# Reading a minibinder interface on a Brevibacillus minor capsid protein

The surface covered by this binder began at the target's N-terminal helical segment, crossed a phenylalanine-bearing loop, and continued over strands and loops dotted with acidic side chains. The target was a minor capsid protein from Brevibacillus, possibly just one domain of it. The binder, a 93-residue helical miniprotein, met it mainly through helices 2 and 3.

Target sequence: MNFKDYVAQDTRLVFFNPDEFGEIHHVGGRDICIVIDHEELTRRKANTTNPDDGIHDAEILFYAKREDFAGRPAIDGFLTMDGKQYRVTSVQEDAFSYTIALAATRS

Starting binder: QRERIVRALRRLVELLIRRAMGFAVSDEELREAYRDVFRELRRFRAGGGAREARAFFRLFRRLARAVLENEEDDPEEFIRRLREIARRFERLR

Modelled complex:
Amino acid sequence: MNFKDYVAQDTRLVFFNPDEFGEIHHVGGRDICIVIDHEELTRRKANTTNPDDGIHDAEILFYAKREDFAGRPAIDGFLTMDGKQYRVTSVQEDAFSYTIALAATRS
Amino acid sequence: QRERIVRALRRLVELLIRRAMGFAVSDEELREAYRDVFRELRRFRAGGGAREARAFFRLFRRLARAVLENEEDDPEEFIRRLREIARRFERLR
């Protein structure tokens, strides 16, 4: 197994582990392990000049395993997290995960 | 305590740069260096540095993402990304 493949495999086993740095949240009606990253959201907001990029109004940015979702989340779709409904404003995808930004539904 | 995690991260970055420059670095050497970073992160967090451990973890995740995104057609860009990440690790000291 080459190093790149090792890193890809490790993302599932370590980054999304509640005993490490992941946290269990109730998302879309299911309890899944995610990583919320407020500091990355702040960094992205500081580096954006486009108010329509899905980052400007975002309140939460988080990482989750692709396998925890039935399919790719839809931009402008809704997602409930811990009993509160949000609008999905940005979705990025890699081999094993989504990076999702959420905005409040009544801004 | 933070010296150990910075040293582990520095070694991983140096091995990655060396291989991107064409020097012989095995996948096994890289895996051991990568595993050592996680070991030092866990040790640091257990010793009461959970907030700082999270900061190191975020930079380590950026390193992992850089590895995954590297298409190996531009080793100079990859090295530049690695050096930027390494500078940020050193500032967390």

All structures and binding effects here were computational predictions, and none was measured. Each round mutated the current lead, meaning the best design up to that point, which at first was the starting binder.

## Helix 2 at the target's Val14 and Phe15

In round 1, Phe38→Ser made no appreciable difference to predicted binding. The binder's phenylalanine had rested against target Val14 and Phe15, whereas serine only grazed target Asp10. A backbone hydrogen bond from binder Leu68 to target Lys4 also disappeared. Losing an aromatic contact would usually cost something, so the contacts did not explain this tolerance. Phe38 stayed.

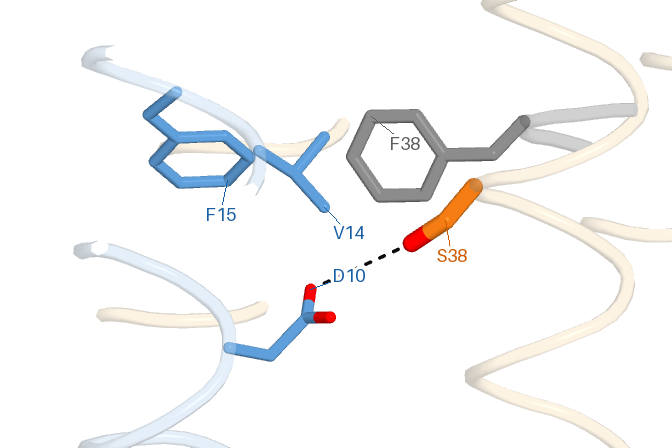
Phe38→Ser beside target Asp10, Val14 and Phe15, with the old side chain in gray, the new one in orange and target residues in blue. In every panel, a dashed line is a polar contact in that particular model; a bond that most other predictions lack is treated as absent in the text.

## Helix 3 along the target's Tyr63 and Asp94

When round 2 introduced Arg65→Ala, the model showed tighter binding. The binder's arginine had sat close to target Arg44, putting like charges together. Alanine removed that pairing and settled against target Asp94. The surrounding salt bridges reshuffled too, with binder Arg61 gaining one to target Asp94 and binder Arg58 losing one to target Glu39. Relief of repulsion and crowding was a plausible cause, and this variant became the current lead.

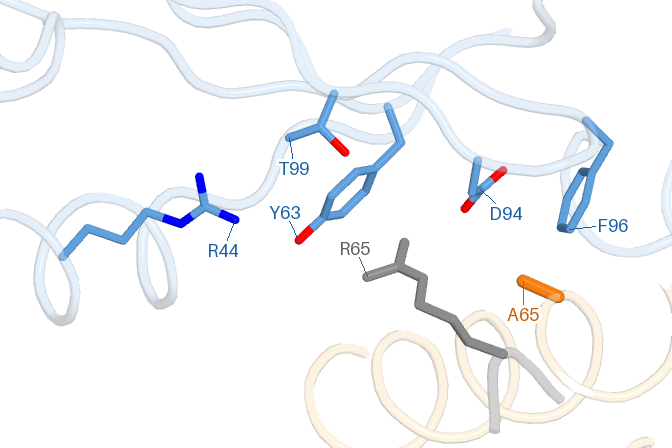
Arg65→Ala with target Arg44, Tyr63, Asp94, Phe96 and Thr99.

Round 3, Ala65→Leu, gave a binder predicted to be looser than the current lead. Leucine touched more of the target, reaching Ala95 and Phe96 as well as Asp94, but binder Glu69 lost its hydrogen bond to the backbone of target Ala95. With both arginine and leucine faring worse than alanine, I inferred that a small side chain here let the helix sit properly against the loop. Ala65 was kept.

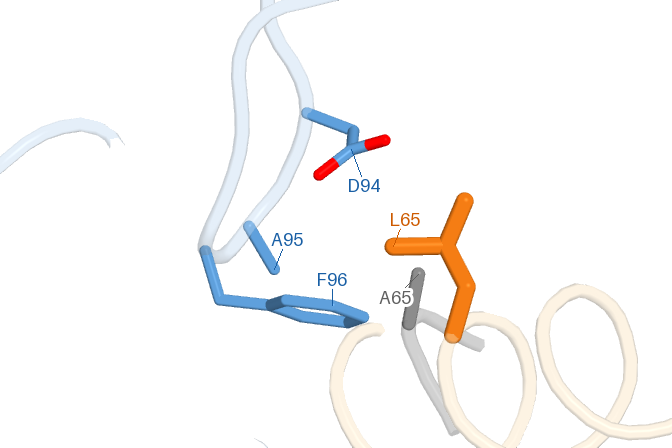
Ala65→Leu next to target Asp94, Ala95 and Phe96.

The Arg61→Met variant of round 4 was expected to bind more tightly than the current lead. Arginine had formed a salt bridge with target Asp94 and a hydrogen bond with target Ser97, while lying among target Phe15, Tyr63 and Phe96. Methionine gave up the polar links, kept those aromatic neighbors and added target Phe16. A flexible, uncharged chain probably suited this cluster of rings better than a charged group that is costly to strip of water. Met61 was carried forward.

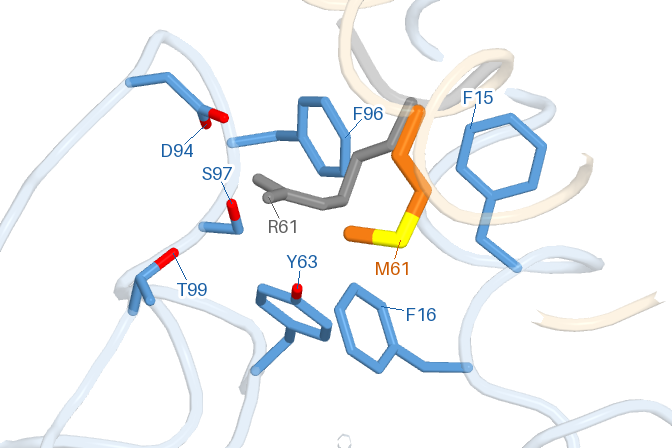
Arg61→Met among target Phe15, Phe16, Tyr63, Asp94, Phe96, Ser97 and Thr99.

With Arg58→Tyr in round 5, computed binding stayed about the same. The binder's arginine had bridged to target Asp37 and Glu40. Tyrosine dropped those salt bridges, remained against target Glu40 and Tyr63, and hydrogen-bonded to target Arg44. Elsewhere, binder Arg88 picked up a salt bridge to target Glu40, so gains and losses may have canceled. The lead did not change.

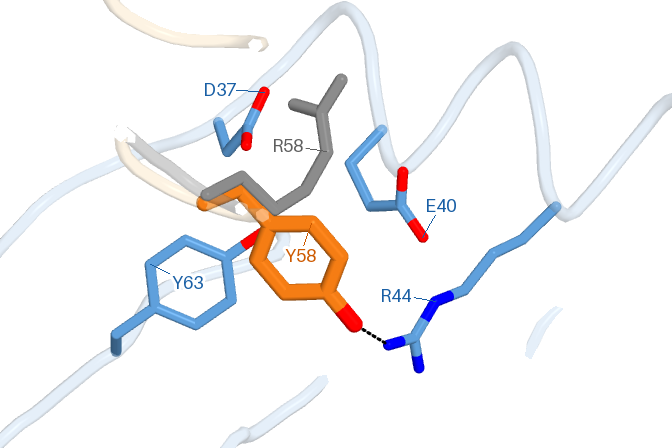
Arg58→Tyr with target Asp37, Glu40, Arg44 and Tyr63.

## The target's N-terminal segment and the helix 3 contacts beside it

In round 6, Tyr34→Met together with Met61→Val made predicted binding far weaker. Methionine at binder position 34 touched the same target residues as the tyrosine had: Phe3, Tyr6, Val7 and Asp10. Valine at 61 held on to target Phe15 but fell short of Phe16, Tyr63 and Phe96. That emptied aromatic pocket was the more visible damage, although the loss of the tyrosine ring could also have mattered. Neither mutation was tested alone, and both were discarded.

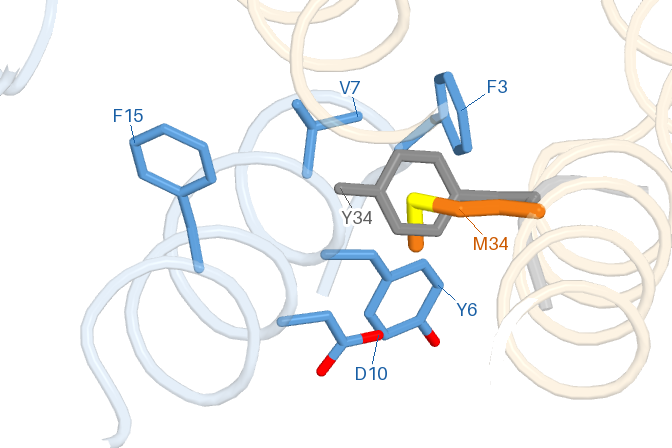
Tyr34→Met with target Phe3, Tyr6, Val7, Asp10 and Phe15.

Introducing Arg31→Ile in round 7 left modelled binding steady. The binder's arginine had hydrogen-bonded to the backbone of target Met1 and leaned on target Tyr6. Isoleucine kept the Tyr6 contact and exchanged the hydrogen bond for nonpolar contact with target Phe3. It looked like an even trade, and Arg31 remained.

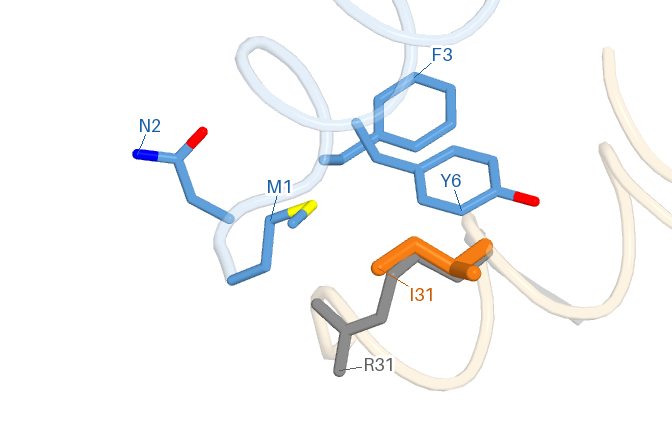
Arg31→Ile near target Met1, Asn2, Phe3 and Tyr6.

Round 8, Asp27→Asn, came out predicted to be on par with the current lead. The binder's aspartate had lain against target Asn2 and Phe3. Asparagine stayed by Asn2 and formed a hydrogen bond to the Phe3 backbone. The negative charge seemed dispensable here, but the new bond earned nothing, and the mutation was not kept.

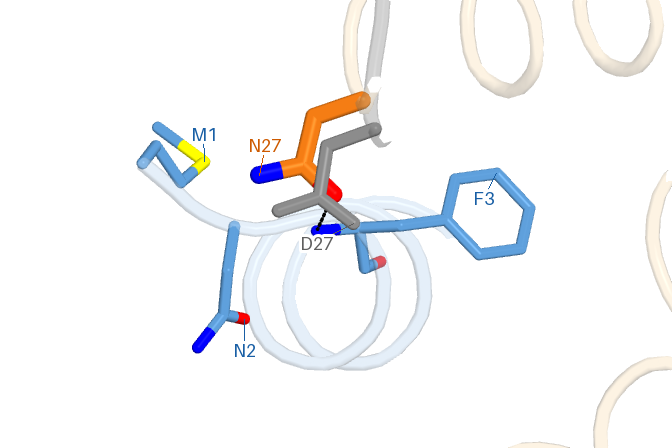
Asp27→Asn beside target Met1, Asn2 and Phe3.

The round 9 variant, Asp27→Pro with Glu69→Val, was expected to bind far more weakly. Proline made no lasting contact with the target, giving up Asn2 and Phe3. Binder Glu69 had hydrogen-bonded to the backbone of target Ala95, despite sitting near the like-charged target Asp94. Valine could not make that bond and merely brushed both residues. Binder Leu41 also came away from target Phe21. Either mutation, or both, could have been responsible, and the pair was dropped.

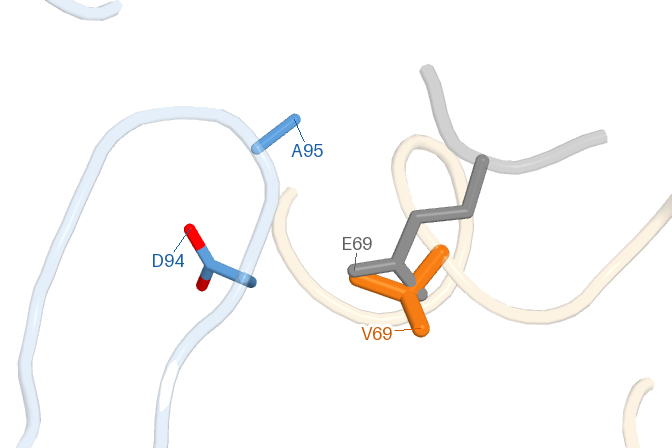
Glu69→Val next to target Asp94 and Ala95.

With Arg31→Val in round 10, predicted binding held about level. Like isoleucine, valine lost the hydrogen bond to target Met1 and lay against target Phe3 and Tyr6. This edge of the interface apparently accepted either a long polar chain or a short branched one. The lead stood.

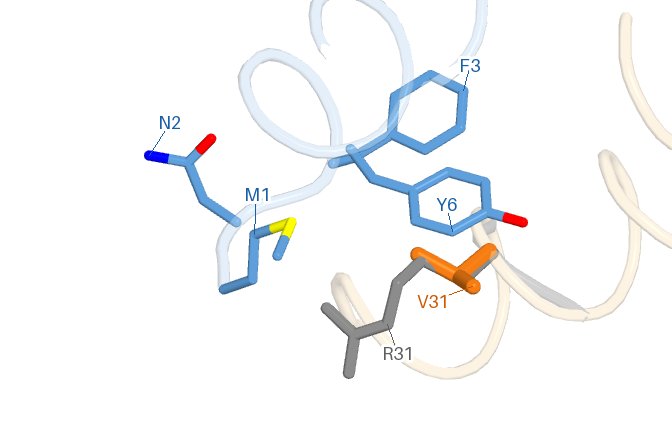
Arg31→Val near target Met1, Asn2, Phe3 and Tyr6.

## Around the target's Tyr6, Phe21 and Val35

In round 11, Arg35→Glu together with Arg58→Ile made predicted binding far stronger. On binder helix 2, Arg35 had hardly reached target Tyr6, whereas glutamate lay against it and formed a hydrogen bond, albeit near the like-charged target Asp10. On helix 3, isoleucine gave up the arginine's salt bridges to target Asp37 and Glu40 and fitted against target Val35, Asp37 and Tyr63. Binder Met61 and Arg54 now reached target Val35 as well, and Arg54 regained a salt bridge to target Glu23.

My reading was that a compact hydrophobic residue let helix 3 close onto Val35, a contact that tyrosine at 58 had not made, while helix 2 gained a polar anchor. The credit could not be divided between the mutations. Both entered the current lead.

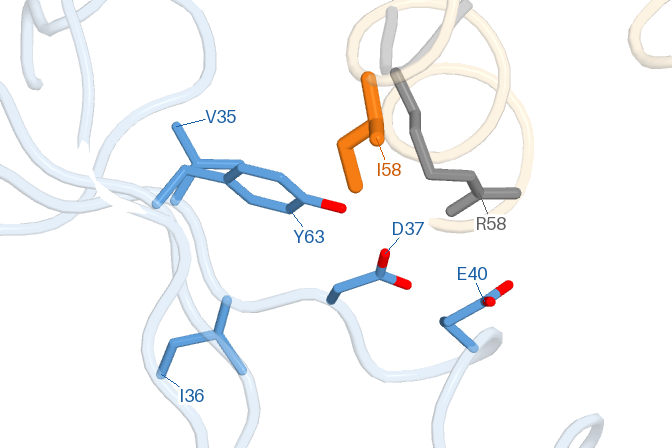
Arg58→Ile with target Val35, Ile36, Asp37, Glu40 and Tyr63.

When round 12 introduced Arg45→Lys, computed binding was unchanged. The binder's arginine had hydrogen-bonded to the backbone of target Glu20 and rested against Glu20 and Phe21. Lysine bonded to the backbones of target Asp19 and Glu20 and still touched Phe21. Either long, positive side chain seemed able to serve this loop, and Arg45 stayed.

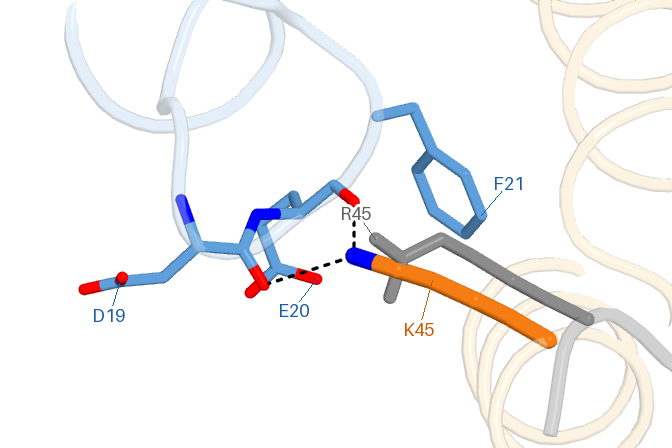
Arg45→Lys beside target Asp19, Glu20 and Phe21.

Round 13, Arg31→Ile with Glu77→Arg, gave a binder predicted to match the current lead. Isoleucine again swapped the bond to target Met1 for contact with target Phe3. Position 77, on binder helix 4, had no persistent target contact with either charge, which probably explained why the reversal went unnoticed. Neither mutation was adopted.

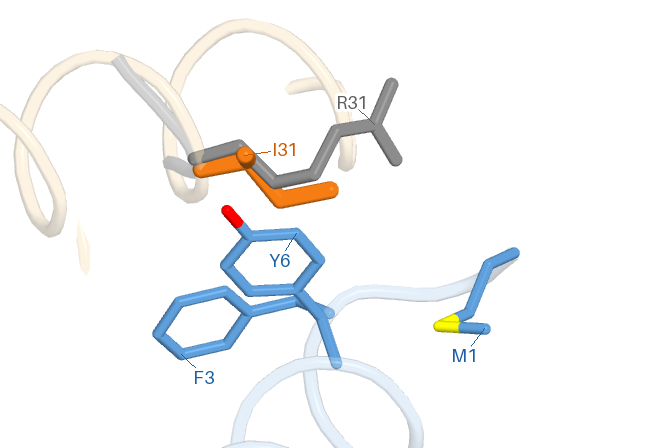
Arg31→Ile with target Met1, Phe3 and Tyr6.

The Glu35→Asp variant of round 14 was expected to bind about as tightly as the current lead. The shorter acid on the binder kept both the contact and the hydrogen bond with target Tyr6, and no longer sat close to target Asp10. Since removing that like-charge pairing brought no gain, it had probably cost little. Glu35 was retained.

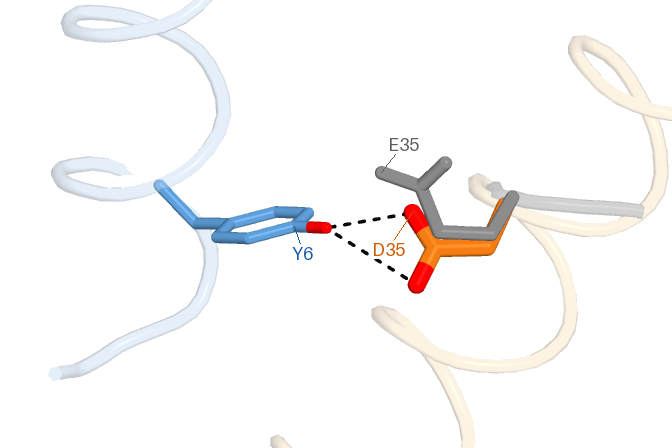
Glu35→Asp against target Tyr6.

## The target's acidic rim, Phe21 and Phe3

With Phe38→Pro and Arg54→Glu in round 15, predicted binding weakened. Proline lost the contacts with target Val14 and Phe15 and, lacking a backbone NH, may have strained binder helix 2. Binder Arg54 had formed a salt bridge with target Glu23 and touched target Val35. Glutamate lost both and sat near the like-charged target Asp37, though it still hydrogen-bonded to target His38. Serine at binder position 38 had been tolerated, so helix strain or the charge reversal seemed likelier causes than the missing ring. Both mutations were set aside.

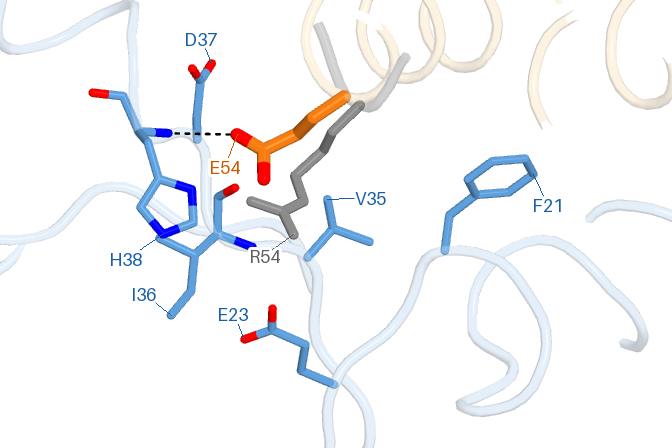
Arg54→Glu with target Phe21, Glu23, Val35, Ile36, Asp37 and His38.

In round 16, Leu12→His together with Leu41→Gln made predicted binding far weaker. On binder helix 1, histidine made fuller contact with target Phe3 than leucine had. On helix 2, Leu41 had lain against target Phe21, which glutamine scarcely reached. Binder Arg54 and Met61 both lost target Val35, suggesting a wider shift. Polar replacements for these leucines may have disturbed the interface or the binder's own core, but their effects were not separated. The lead was unchanged.

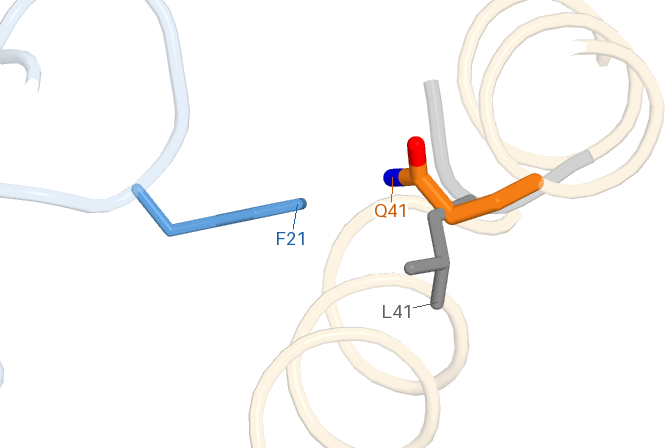
Leu41→Gln next to target Phe21.

Introducing Leu30→Gln in round 17 loosened modelled binding. Glutamine still touched target Phe3, as leucine had, while neighboring binder Arg31 lost its hydrogen bond to target Met1. That bond had been expendable in earlier rounds, so the likelier problem was a polar amide against the phenylalanine ring. Leu30 stayed.

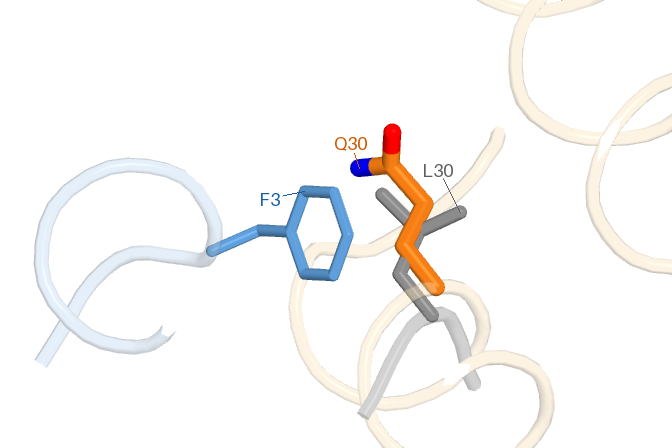
Leu30→Gln against target Phe3.

Round 18, Arg31→Ile alone, was predicted to be level with the current lead. Once more the binder kept target Tyr6, gained target Phe3 and lost the hydrogen bond to target Met1. The trade was as neutral as it had been before round 11, and it was not adopted.

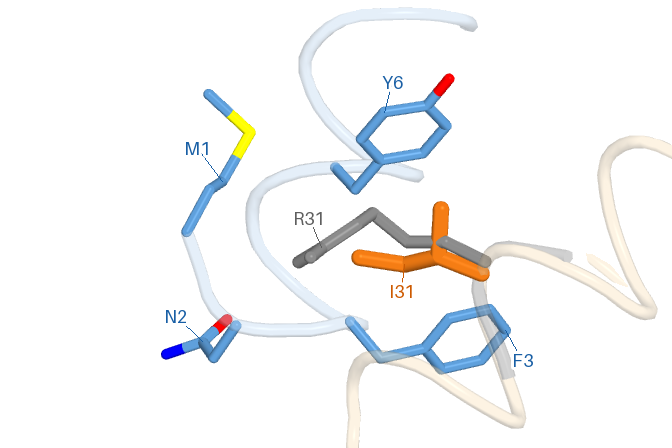
Arg31→Ile beside target Met1, Asn2, Phe3 and Tyr6.

## The interface as a whole

The best design overall was the one from round 11, carrying Arg35→Glu, Arg58→Ile, Arg61→Met and Arg65→Ala. It was predicted to bind far better than the starting binder, with a confidently modelled interface.

Final binder: QRERIVRALRRLVELLIRRAMGFAVSDEELREAYEDVFRELRRFRAGGGAREARAFFILFMRLAAAVLENEEDDPEEFIRRLREIARRFERLR

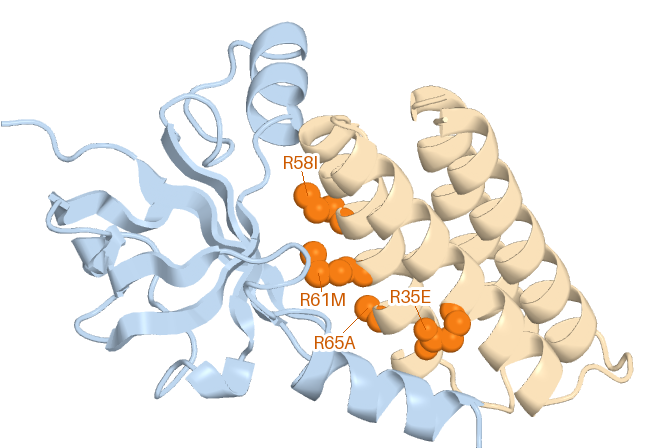
The whole final complex, with the target in pale blue, the binder in pale orange and the side chains that differ from the start as orange spheres.

The predictions favored a nonpolar face on binder helix 3, despite the target's many acids. That meant a long, flexible Met61 among target Phe15, Phe16, Tyr63 and Phe96, and a small Ala65 against target Asp94. They also favored Ile58 over target Val35, in combination with an acid at binder position 35 that hydrogen-bonded to target Tyr6.

On helix 2, the predictions preferred leucine to glutamine at position 30, against target Phe3. Evidence from paired mutations, which was less certain, supported keeping binder Tyr34 along the target's N-terminal helix, Leu41 on target Phe21, Arg54 by target Glu23 and Glu69 at the target Ala95 backbone. Binder position 31 was permissive, 27 and 45 accepted close relatives, and 38 tolerated serine.

The changes to avoid, on these predictions, were bulk at binder position 65, arginine at 61, and polar groups replacing the leucines that covered target phenylalanines. A short side chain at 61, prolines in helix 2 and an acid at 54 were also suspect, though each appeared only alongside another mutation.